Biochemist: The target is a DUF4286 family protein from Membranihabitans, possibly a single domain of it: MKIAYNVTTKISHEAAKDWYRWMMDHHINEVMKTDCFESFRFMQLTNIPTEDGHTFSVQYIAKSHQSLKLYTESYADKLRADVDRNFKDQYVSFRTIMNILDEG

The starting nanobody, numbered sequentially along its chain, is: QVQLQESGGGLVQAGGSLRLSCAASGSVSGIVLQDWDRQAPGKQRELVATIWRNGEPYYADSVKGRFTISRDNAKNTVYLQMNSLKPEDTAVYYCNALVKVGRFGVVEYWGQGTQVTVSS

Predicted starting complex, target first:
Amino acid sequence: MKIAYNVTTKISHEAAKDWYRWMMDHHINEVMKTDCFESFRFMQLTNIPTEDGHTFSVQYIAKSHQSLKLYTESYADKLRADVDRNFKDQYVSFRTIMNILDEG
Amino acid sequence: QVQLQESGGGLVQAGGSLRLSCAASGSVSGIVLQDWDRQAPGKQRELVATIWRNGEPYYADSVKGRFTISRDNAKNTVYLQMNSLKPEDTAVYYCNALVKVGRFGVVEYWGQGTQVTVSS
Repeated sequence: MKIAYNVTTKISHEAAKDWYRWMMDHHINEVMKTDCFESFRFMQLTNIPTEDGHTFSVQYIAKSHQSLKLYTESYADKLRADVDRNFKDQYVSFRTIMNILDEG
Repeated sequence: QVQLQESGGGLVQAGGSLRLSCAASGSVSGIVLQDWDRQAPGKQRELVATIWRNGEPYYADSVKGRFTISRDNAKNTVYLQMNSLKPEDTAVYYCNALVKVGRFGVVEYWGQGTQVTVSS
């Protein structure tokens, strides 16, 4: 059963361009280099208020429950600290873990 | 490779209007967003307005309500309509494009800049 690990981030308008660049040039690749995930999808949320910033989501598909556990235990804190180091006080984020019940 | 060419700068009296154009050529399908930035003498470059690929705009507080960014997809051209101009808007205005290259990575391209001078 495939598992989605979604990281949703609201980033200030002033930082949104730098955030997008940093995600594309560095951070997503660092997550994928852990070998815990088979794919990602980088998305921008629409149909929500944008007065306080842009909202982005990255959906990572974990290779297995075991791979996601390894990621959470061994890599997640370091990669989260890297985000905070680069974008302190410019973002908030939350994470959701979902079983993929079906695909089309 | 993306090339950007600004036009439309000039001298205008305070309260007047000007429209800047930024024509993009080359590999334009990878453009994620385009900006207008400005730099006044002795000051740092600052973001003026952004337009994302989906058409969503953003404006710096100093220009909000006076400037409008728009895009003509058929011409690959971004416009900055500048109304109610103030002497403080005097600067070199640069267009910029952030372009996705490959699976990972982006490259930033800049135009050469166009001078806007607002006299009192």

Structural biologist: Every structure and outcome here is computed rather than measured.

Biochemist: What does V to T at position 106, in the nanobody's CDR3, do?

Structural biologist: It comes out ahead in the prediction. Valine rests against target Y20, R21 and M24, with its backbone hydrogen-bonded to D25. Threonine, similar in shape, keeps all that and adds a hydrogen bond to D25, probably through its hydroxyl. This candidate becomes the parent sequence.

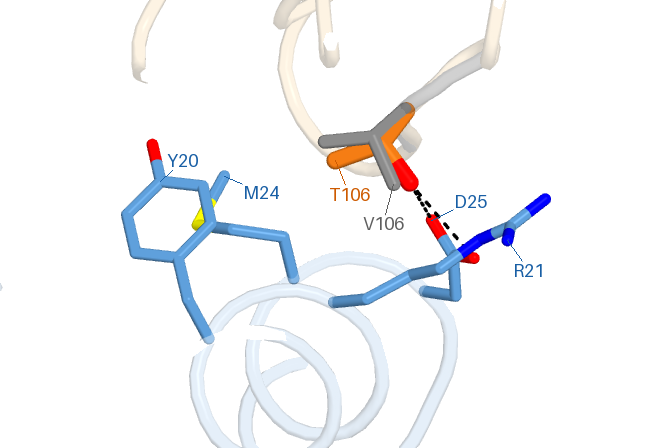
V to T at position 106 beside target Y20, R21, M24 and D25, with the old side chain gray, the new one orange and target residues blue. Dashes in these pictures mark polar contacts in a single prediction; the text follows the consensus of the predictions, so the two can differ.

Biochemist: And Y to D at position 58, in CDR2, with G to Y at position 105, in CDR3?

Structural biologist: The ranking holds level, so the parent sequence stays. Aspartate trades tyrosine's hydrogen bond to target E14 for bonds to H13 and H54, while nanobody W52 loses its bond to H54. Y105 gives up glycine's backbone bond to target M24 and only grazes the surface. Gains and losses may cancel.

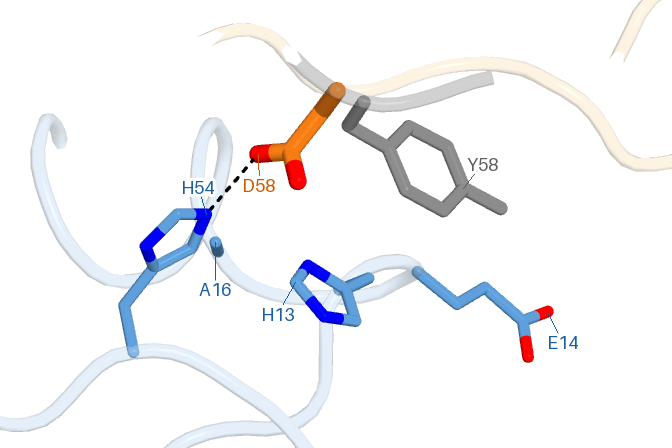
Y to D at position 58, with target H13, E14, A16 and H54.

Biochemist: What about L to E at position 98 and F to E at position 104, both in CDR3?

Structural biologist: That ranks far lower, with no reliable placement on the target. In the parent sequence, L98 leans on target R21, and F104 nestles against I28, N29 and F40. Putting a charge in that largely nonpolar patch is plausibly costly, though either edit could be responsible.

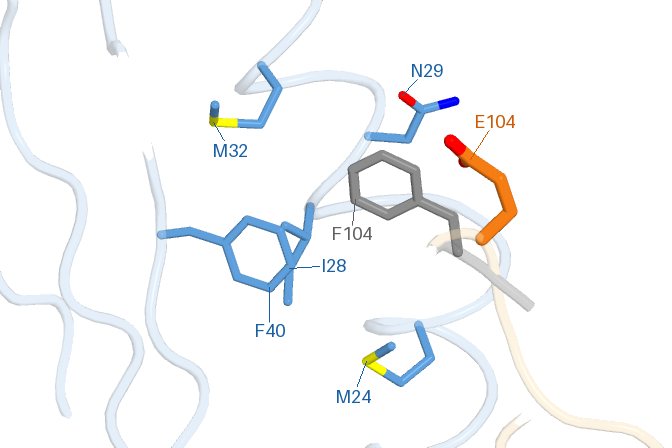
F to E at position 104, laid onto the earlier pose, with target I28, N29 and F40.

Biochemist: How does N to S at position 54, in CDR2, fare?

Structural biologist: The prediction is essentially unchanged, and the edit isn't kept. Asparagine skims target Q44 and T46, serine only Q44, so little seems to be at stake.

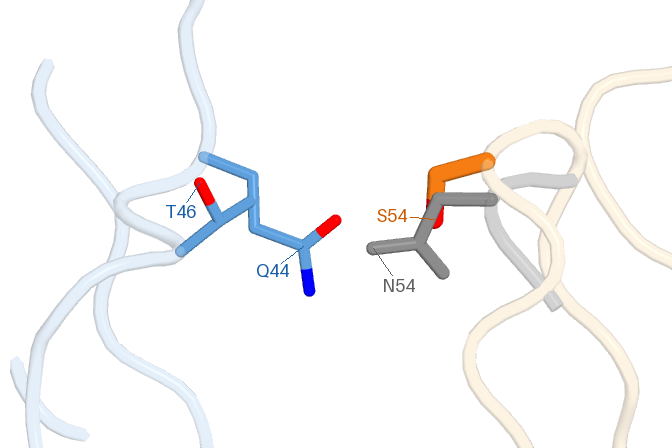
N to S at position 54, with target Q44 and T46.

Biochemist: In CDR3, what of K to R at position 100 with R to L at position 103?

Structural biologist: It ranks about even, so neither is adopted. Arginine lies against target M24 as lysine does, and position 103 stays marginal. Nanobody W52 and E56 lose contacts with target H54, and T106 with M24, at no evident net cost.

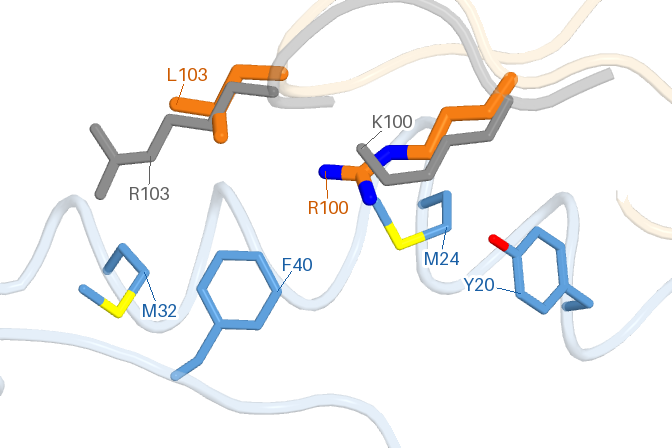
K to R at position 100 and R to L at position 103, with target Y20, M24, M32 and F40.

Biochemist: Suppose N to S at position 54 comes with G to R at position 105?

Structural biologist: The modelled interaction gets stronger, and both edits enter the parent sequence. Serine alone is neutral, which points to arginine or the combination. Yet R105 loses glycine's backbone bond to target M24 and merely brushes M24 and D25. Attraction to the acidic D25 is conceivable, but the contacts don't explain the gain.

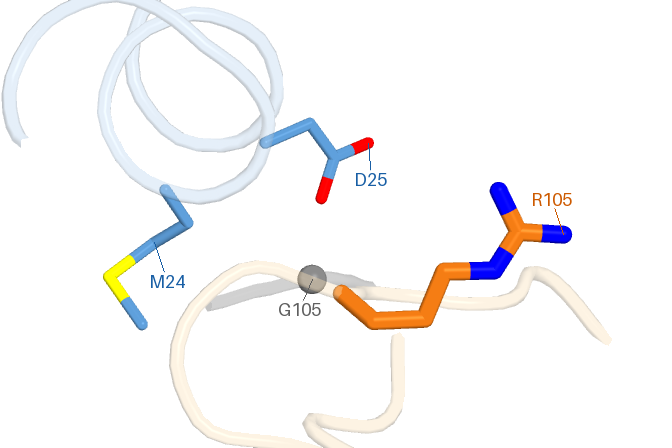
G to R at position 105, with target M24 and D25.

Biochemist: Next is W to S at position 52, in CDR2, with F to K at position 104.

Structural biologist: That falls far behind in the prediction, without a trustworthy pose. Tryptophan spreads across target A16, Y20, H54 and F56, which little serine cannot cover, and lysine brings charge to the patch around I28 and F40. Either lost ring might account for it.

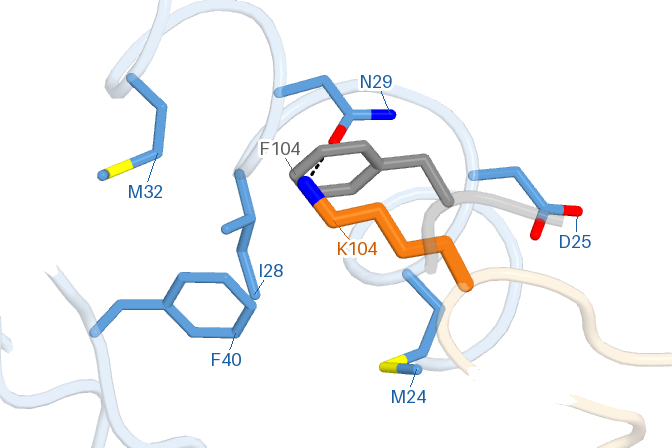
F to K at position 104, with target I28, N29, M32 and F40.

Biochemist: What happens with Y to F at position 58 and T to K at position 106?

Structural biologist: The candidate ranks much lower, and its placement is uncertain. Phenylalanine could presumably still meet target H13, as tyrosine does. T106 now hydrogen-bonds to target R21 as well as D25, and a long, positive lysine might crowd that spot and repel R21. The edits aren't separated, though.

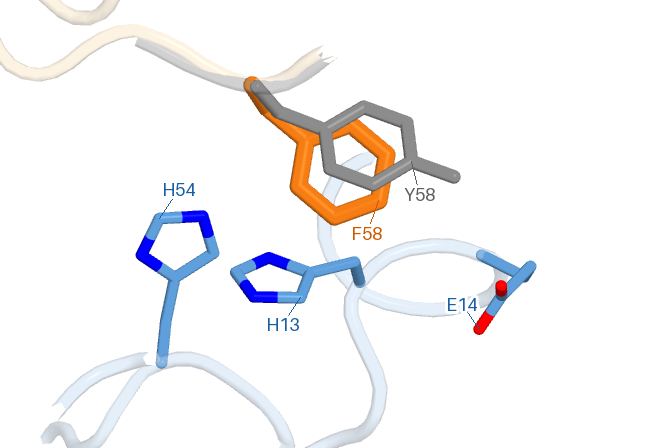
Y to F at position 58, laid onto the earlier pose, with target H13, E14 and H54.

Biochemist: And W to D at position 52 with E to R at position 108, in CDR3?

Structural biologist: The modelled interaction gets far weaker, leaving no dependable pose. Tryptophan's broad contact surface is removed again. E108 forms salt bridges with target K17 and R21, so arginine would face like charges. Both edits are plausible causes.

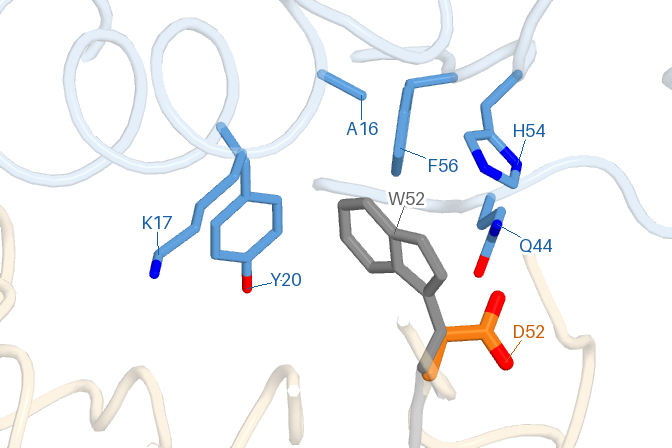
W to D at position 52, laid onto the earlier pose, with target A16, Y20, H54 and F56.

Biochemist: What about L to F at position 98 with R to N at position 103?

Structural biologist: It comes out far behind in the prediction. Phenylalanine reaches target K17 and Y20 besides R21, but nanobody T106 loses its hydrogen bond to R21. Asparagine makes no lasting contact, where arginine's is already faint. The bulkier ring may disturb its neighbours, although it isn't tested alone.

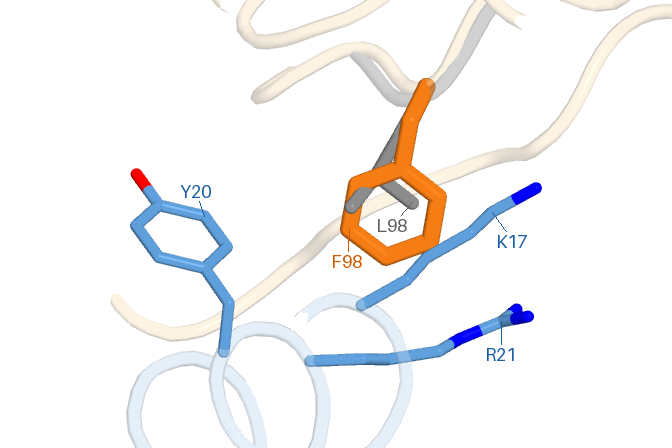
L to F at position 98, with target K17, Y20 and R21.

Biochemist: How about Q to T at position 34, in CDR1, with E to N at position 56, in CDR2?

Structural biologist: The ranking hardly moves, and the parent sequence stands. Neither residue at 34 engages the target steadily. Asparagine loses glutamate's hydrogen bond to target T50 and its close fit against H54, while nanobody W52 picks up K17. The bond to that target loop looks dispensable.

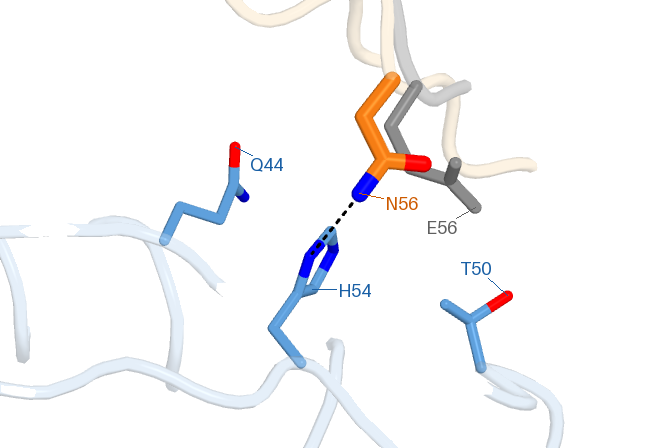
E to N at position 56, with target Q44, T50 and H54.

Biochemist: Then F to Y at position 104 with E to Y at position 108?

Structural biologist: This ranks lower. Y104 retains phenylalanine's contacts with target I28, N29 and F40. Y108 hydrogen-bonds to target K17, but the salt bridges to K17 and R21 vanish, as does nanobody N96's bond to K17. Lost charge pairing is a likely reason, though the added hydroxyl at 104 may contribute.

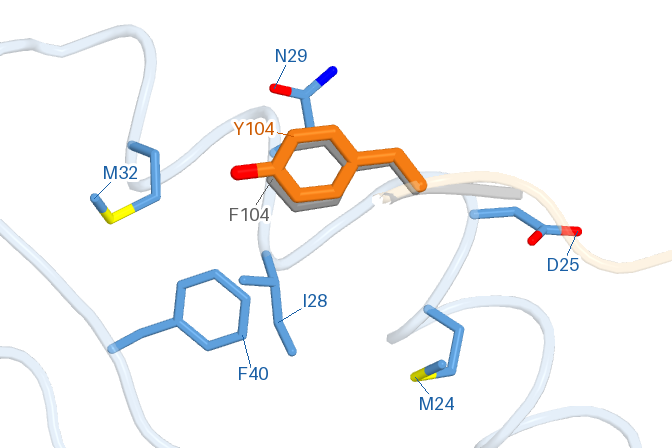
F to Y at position 104, with target I28, N29, M32 and F40.

Biochemist: What does R to L at position 103 do by itself?

Structural biologist: It leaves the prediction level and isn't retained. Leucine settles against target F40, which arginine only skirts, while nanobody T106 loses touch with M24. The new nonpolar contact brings no net benefit.

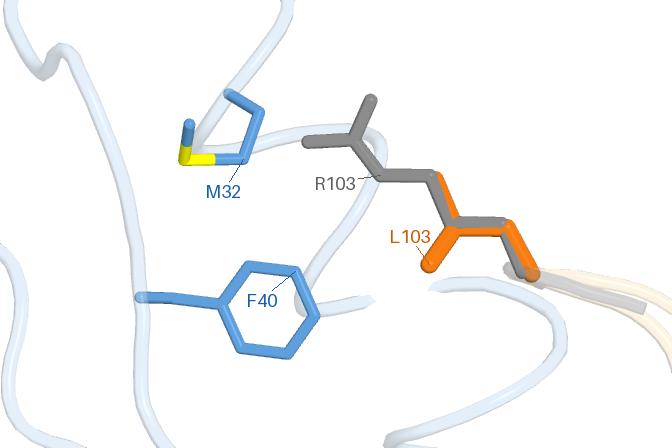
R to L at position 103, with target M32 and F40.

Biochemist: And N to F at position 96, in CDR3, with F to Y at position 104?

Structural biologist: The modelled interaction gets weaker. F96 touches target K17 but cannot replace asparagine's hydrogen bond, and nanobody E108 loses its salt bridge to that lysine. Y104 again keeps its contacts. Both candidates carrying it also strip polar partners from K17, so its own effect remains unclear.

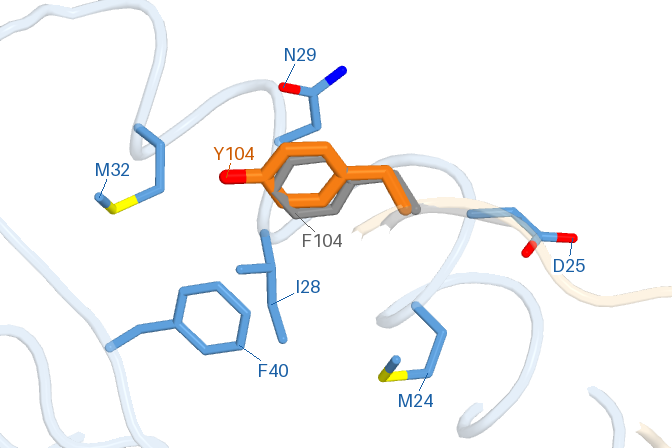
F to Y at position 104, with target M24, I28, N29 and F40.

Biochemist: What of Y to D at position 58 with T to I at position 106?

Structural biologist: It comes out behind in the prediction. D58 again hydrogen-bonds to target H13 and H54, as nanobody W52 loses its bond to H54. Isoleucine preserves the backbone bond to target D25 but lacks threonine's other bonds to R21 and D25. Since threonine also beats valine, I suspect the missing hydroxyl.

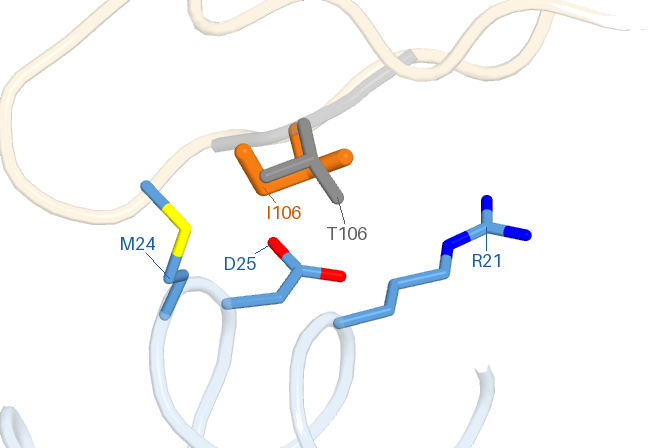
T to I at position 106, with target R21, M24 and D25.

Biochemist: How does V to A at position 107, in CDR3, compare?

Structural biologist: It ranks alongside the parent sequence, which stays. Either residue only glances off target R21, so trimming the side chain probably sacrifices little.

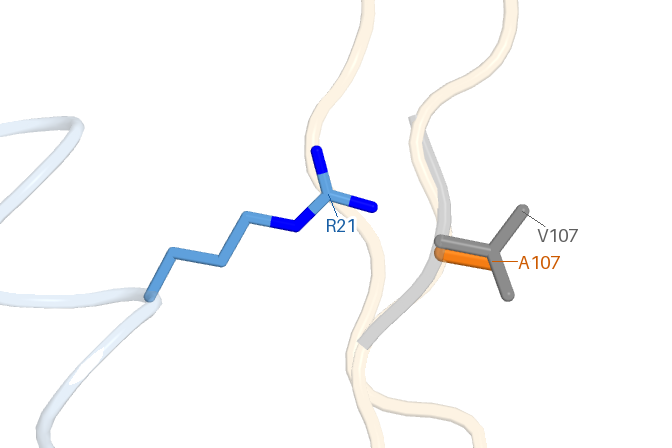
V to A at position 107, with target R21.

Biochemist: And P to T at position 57, in CDR2, with K to R at position 100?

Structural biologist: That ranks higher and becomes the parent sequence. Position 57 has no stable target contact either way, and arginine takes over lysine's place against target M24. Nanobody W52 and E56 actually lose hydrogen bonds, to target H54 and T50 respectively. Replacing proline might relax the loop, but the contacts offer no explanation, and neither edit is isolated.

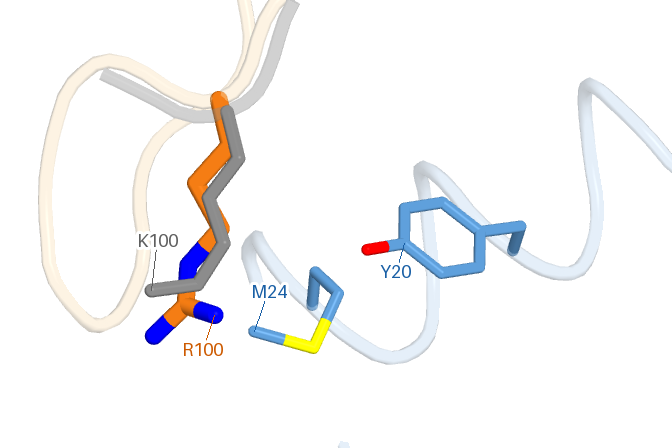
K to R at position 100, with target Y20 and M24.

Biochemist: What follows from D to S at position 35, in CDR1, with L to F at position 98?

Structural biologist: The modelled interaction gets much weaker. Serine reduces aspartate's salt bridge with target K17 to a hydrogen bond, and nanobody E108 loses its bridge to K17 too. F98 meets target K17 and R21 instead of leucine's Y20 and R21. Nanobody Y58 lets go of target E14, and new backbone bonds from R105 and T106 don't compensate. Both F98 candidates do badly, suggesting excess bulk, but the lost charge could matter as much.

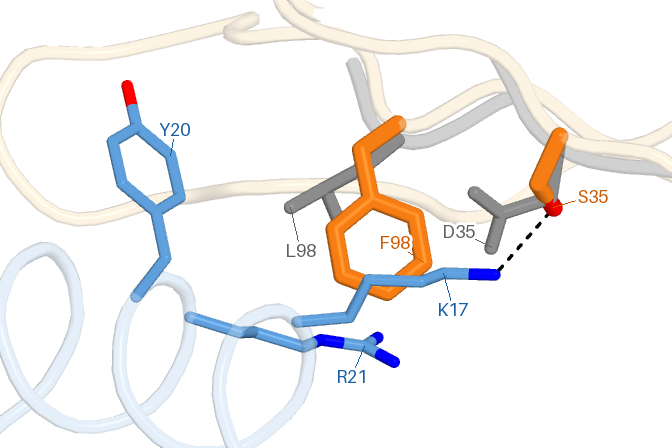
L to F at position 98 and D to S at position 35, with target K17, Y20 and R21.

Biochemist: What about G to A at position 102, in CDR3, with R to L at position 103?

Structural biologist: The prediction stays about the same, so neither is kept. Position 102 remains without steady target contact. Leucine again rests on target F40, and nanobody T106 gains a hydrogen bond to R21, without a net advantage.

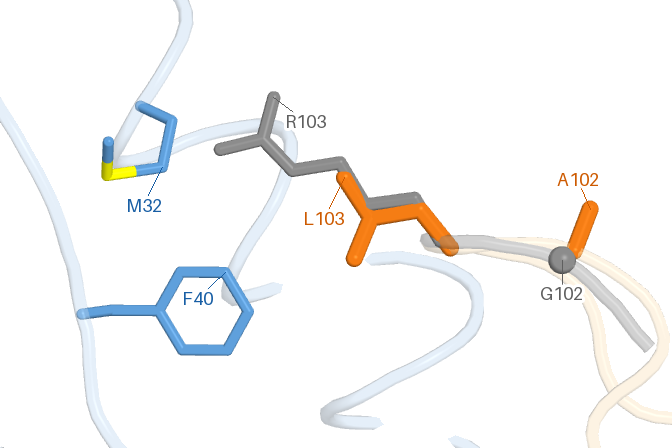
G to A at position 102 and R to L at position 103, with target M32 and F40.

Biochemist: Which design is best overall?

Structural biologist: The one carrying N to S at position 54, P to T at position 57, K to R at position 100, G to R at position 105 and V to T at position 106. It ranks far higher than the start, with a moderately confident predicted interface: QVQLQESGGGLVQAGGSLRLSCAASGSVSGIVLQDWDRQAPGKQRELVATIWRSGETYYADSVKGRFTISRDNAKNTVYLQMNSLKPEDTAVYYCNALVRVGRFRTVEYWGQGTQVTVSS

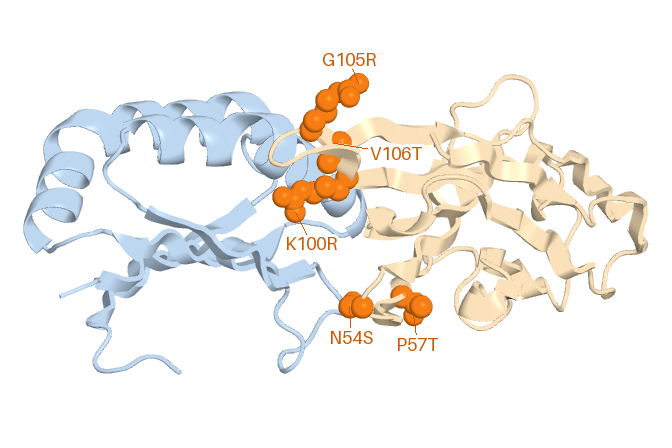
The whole final complex, target pale blue and nanobody pale orange, with side chains that differ from the start as orange spheres.

Biochemist: What does this target want from a binder?

Structural biologist: The predictions favor acidic and polar partners for its basic helical face: nanobody D35 and N96 at target K17, and E108 at K17 and R21. They favor aromatic cover on either side, with nanobody W52 over target A16, Y20, H54 and F56, and F104 against I28, N29 and F40. In between, they prefer leucine at 98, against target Y20 and R21, and threonine at 106, whose hydroxyl can reach target D25. That threonine is the only gain traced to a single edit.

Nanobody S54, T57, R100 and R105 arrive in successful pairs, so their individual worth is uncertain, while positions 34, 56, 102, 103 and 107 appear tolerant of the edits tried. Judging from paired edits, the predictions argue against small or charged replacements at 52, charge at 104, a ring at 98, lysine or isoleucine at 106, and anything that deprives target K17 of its polar partners.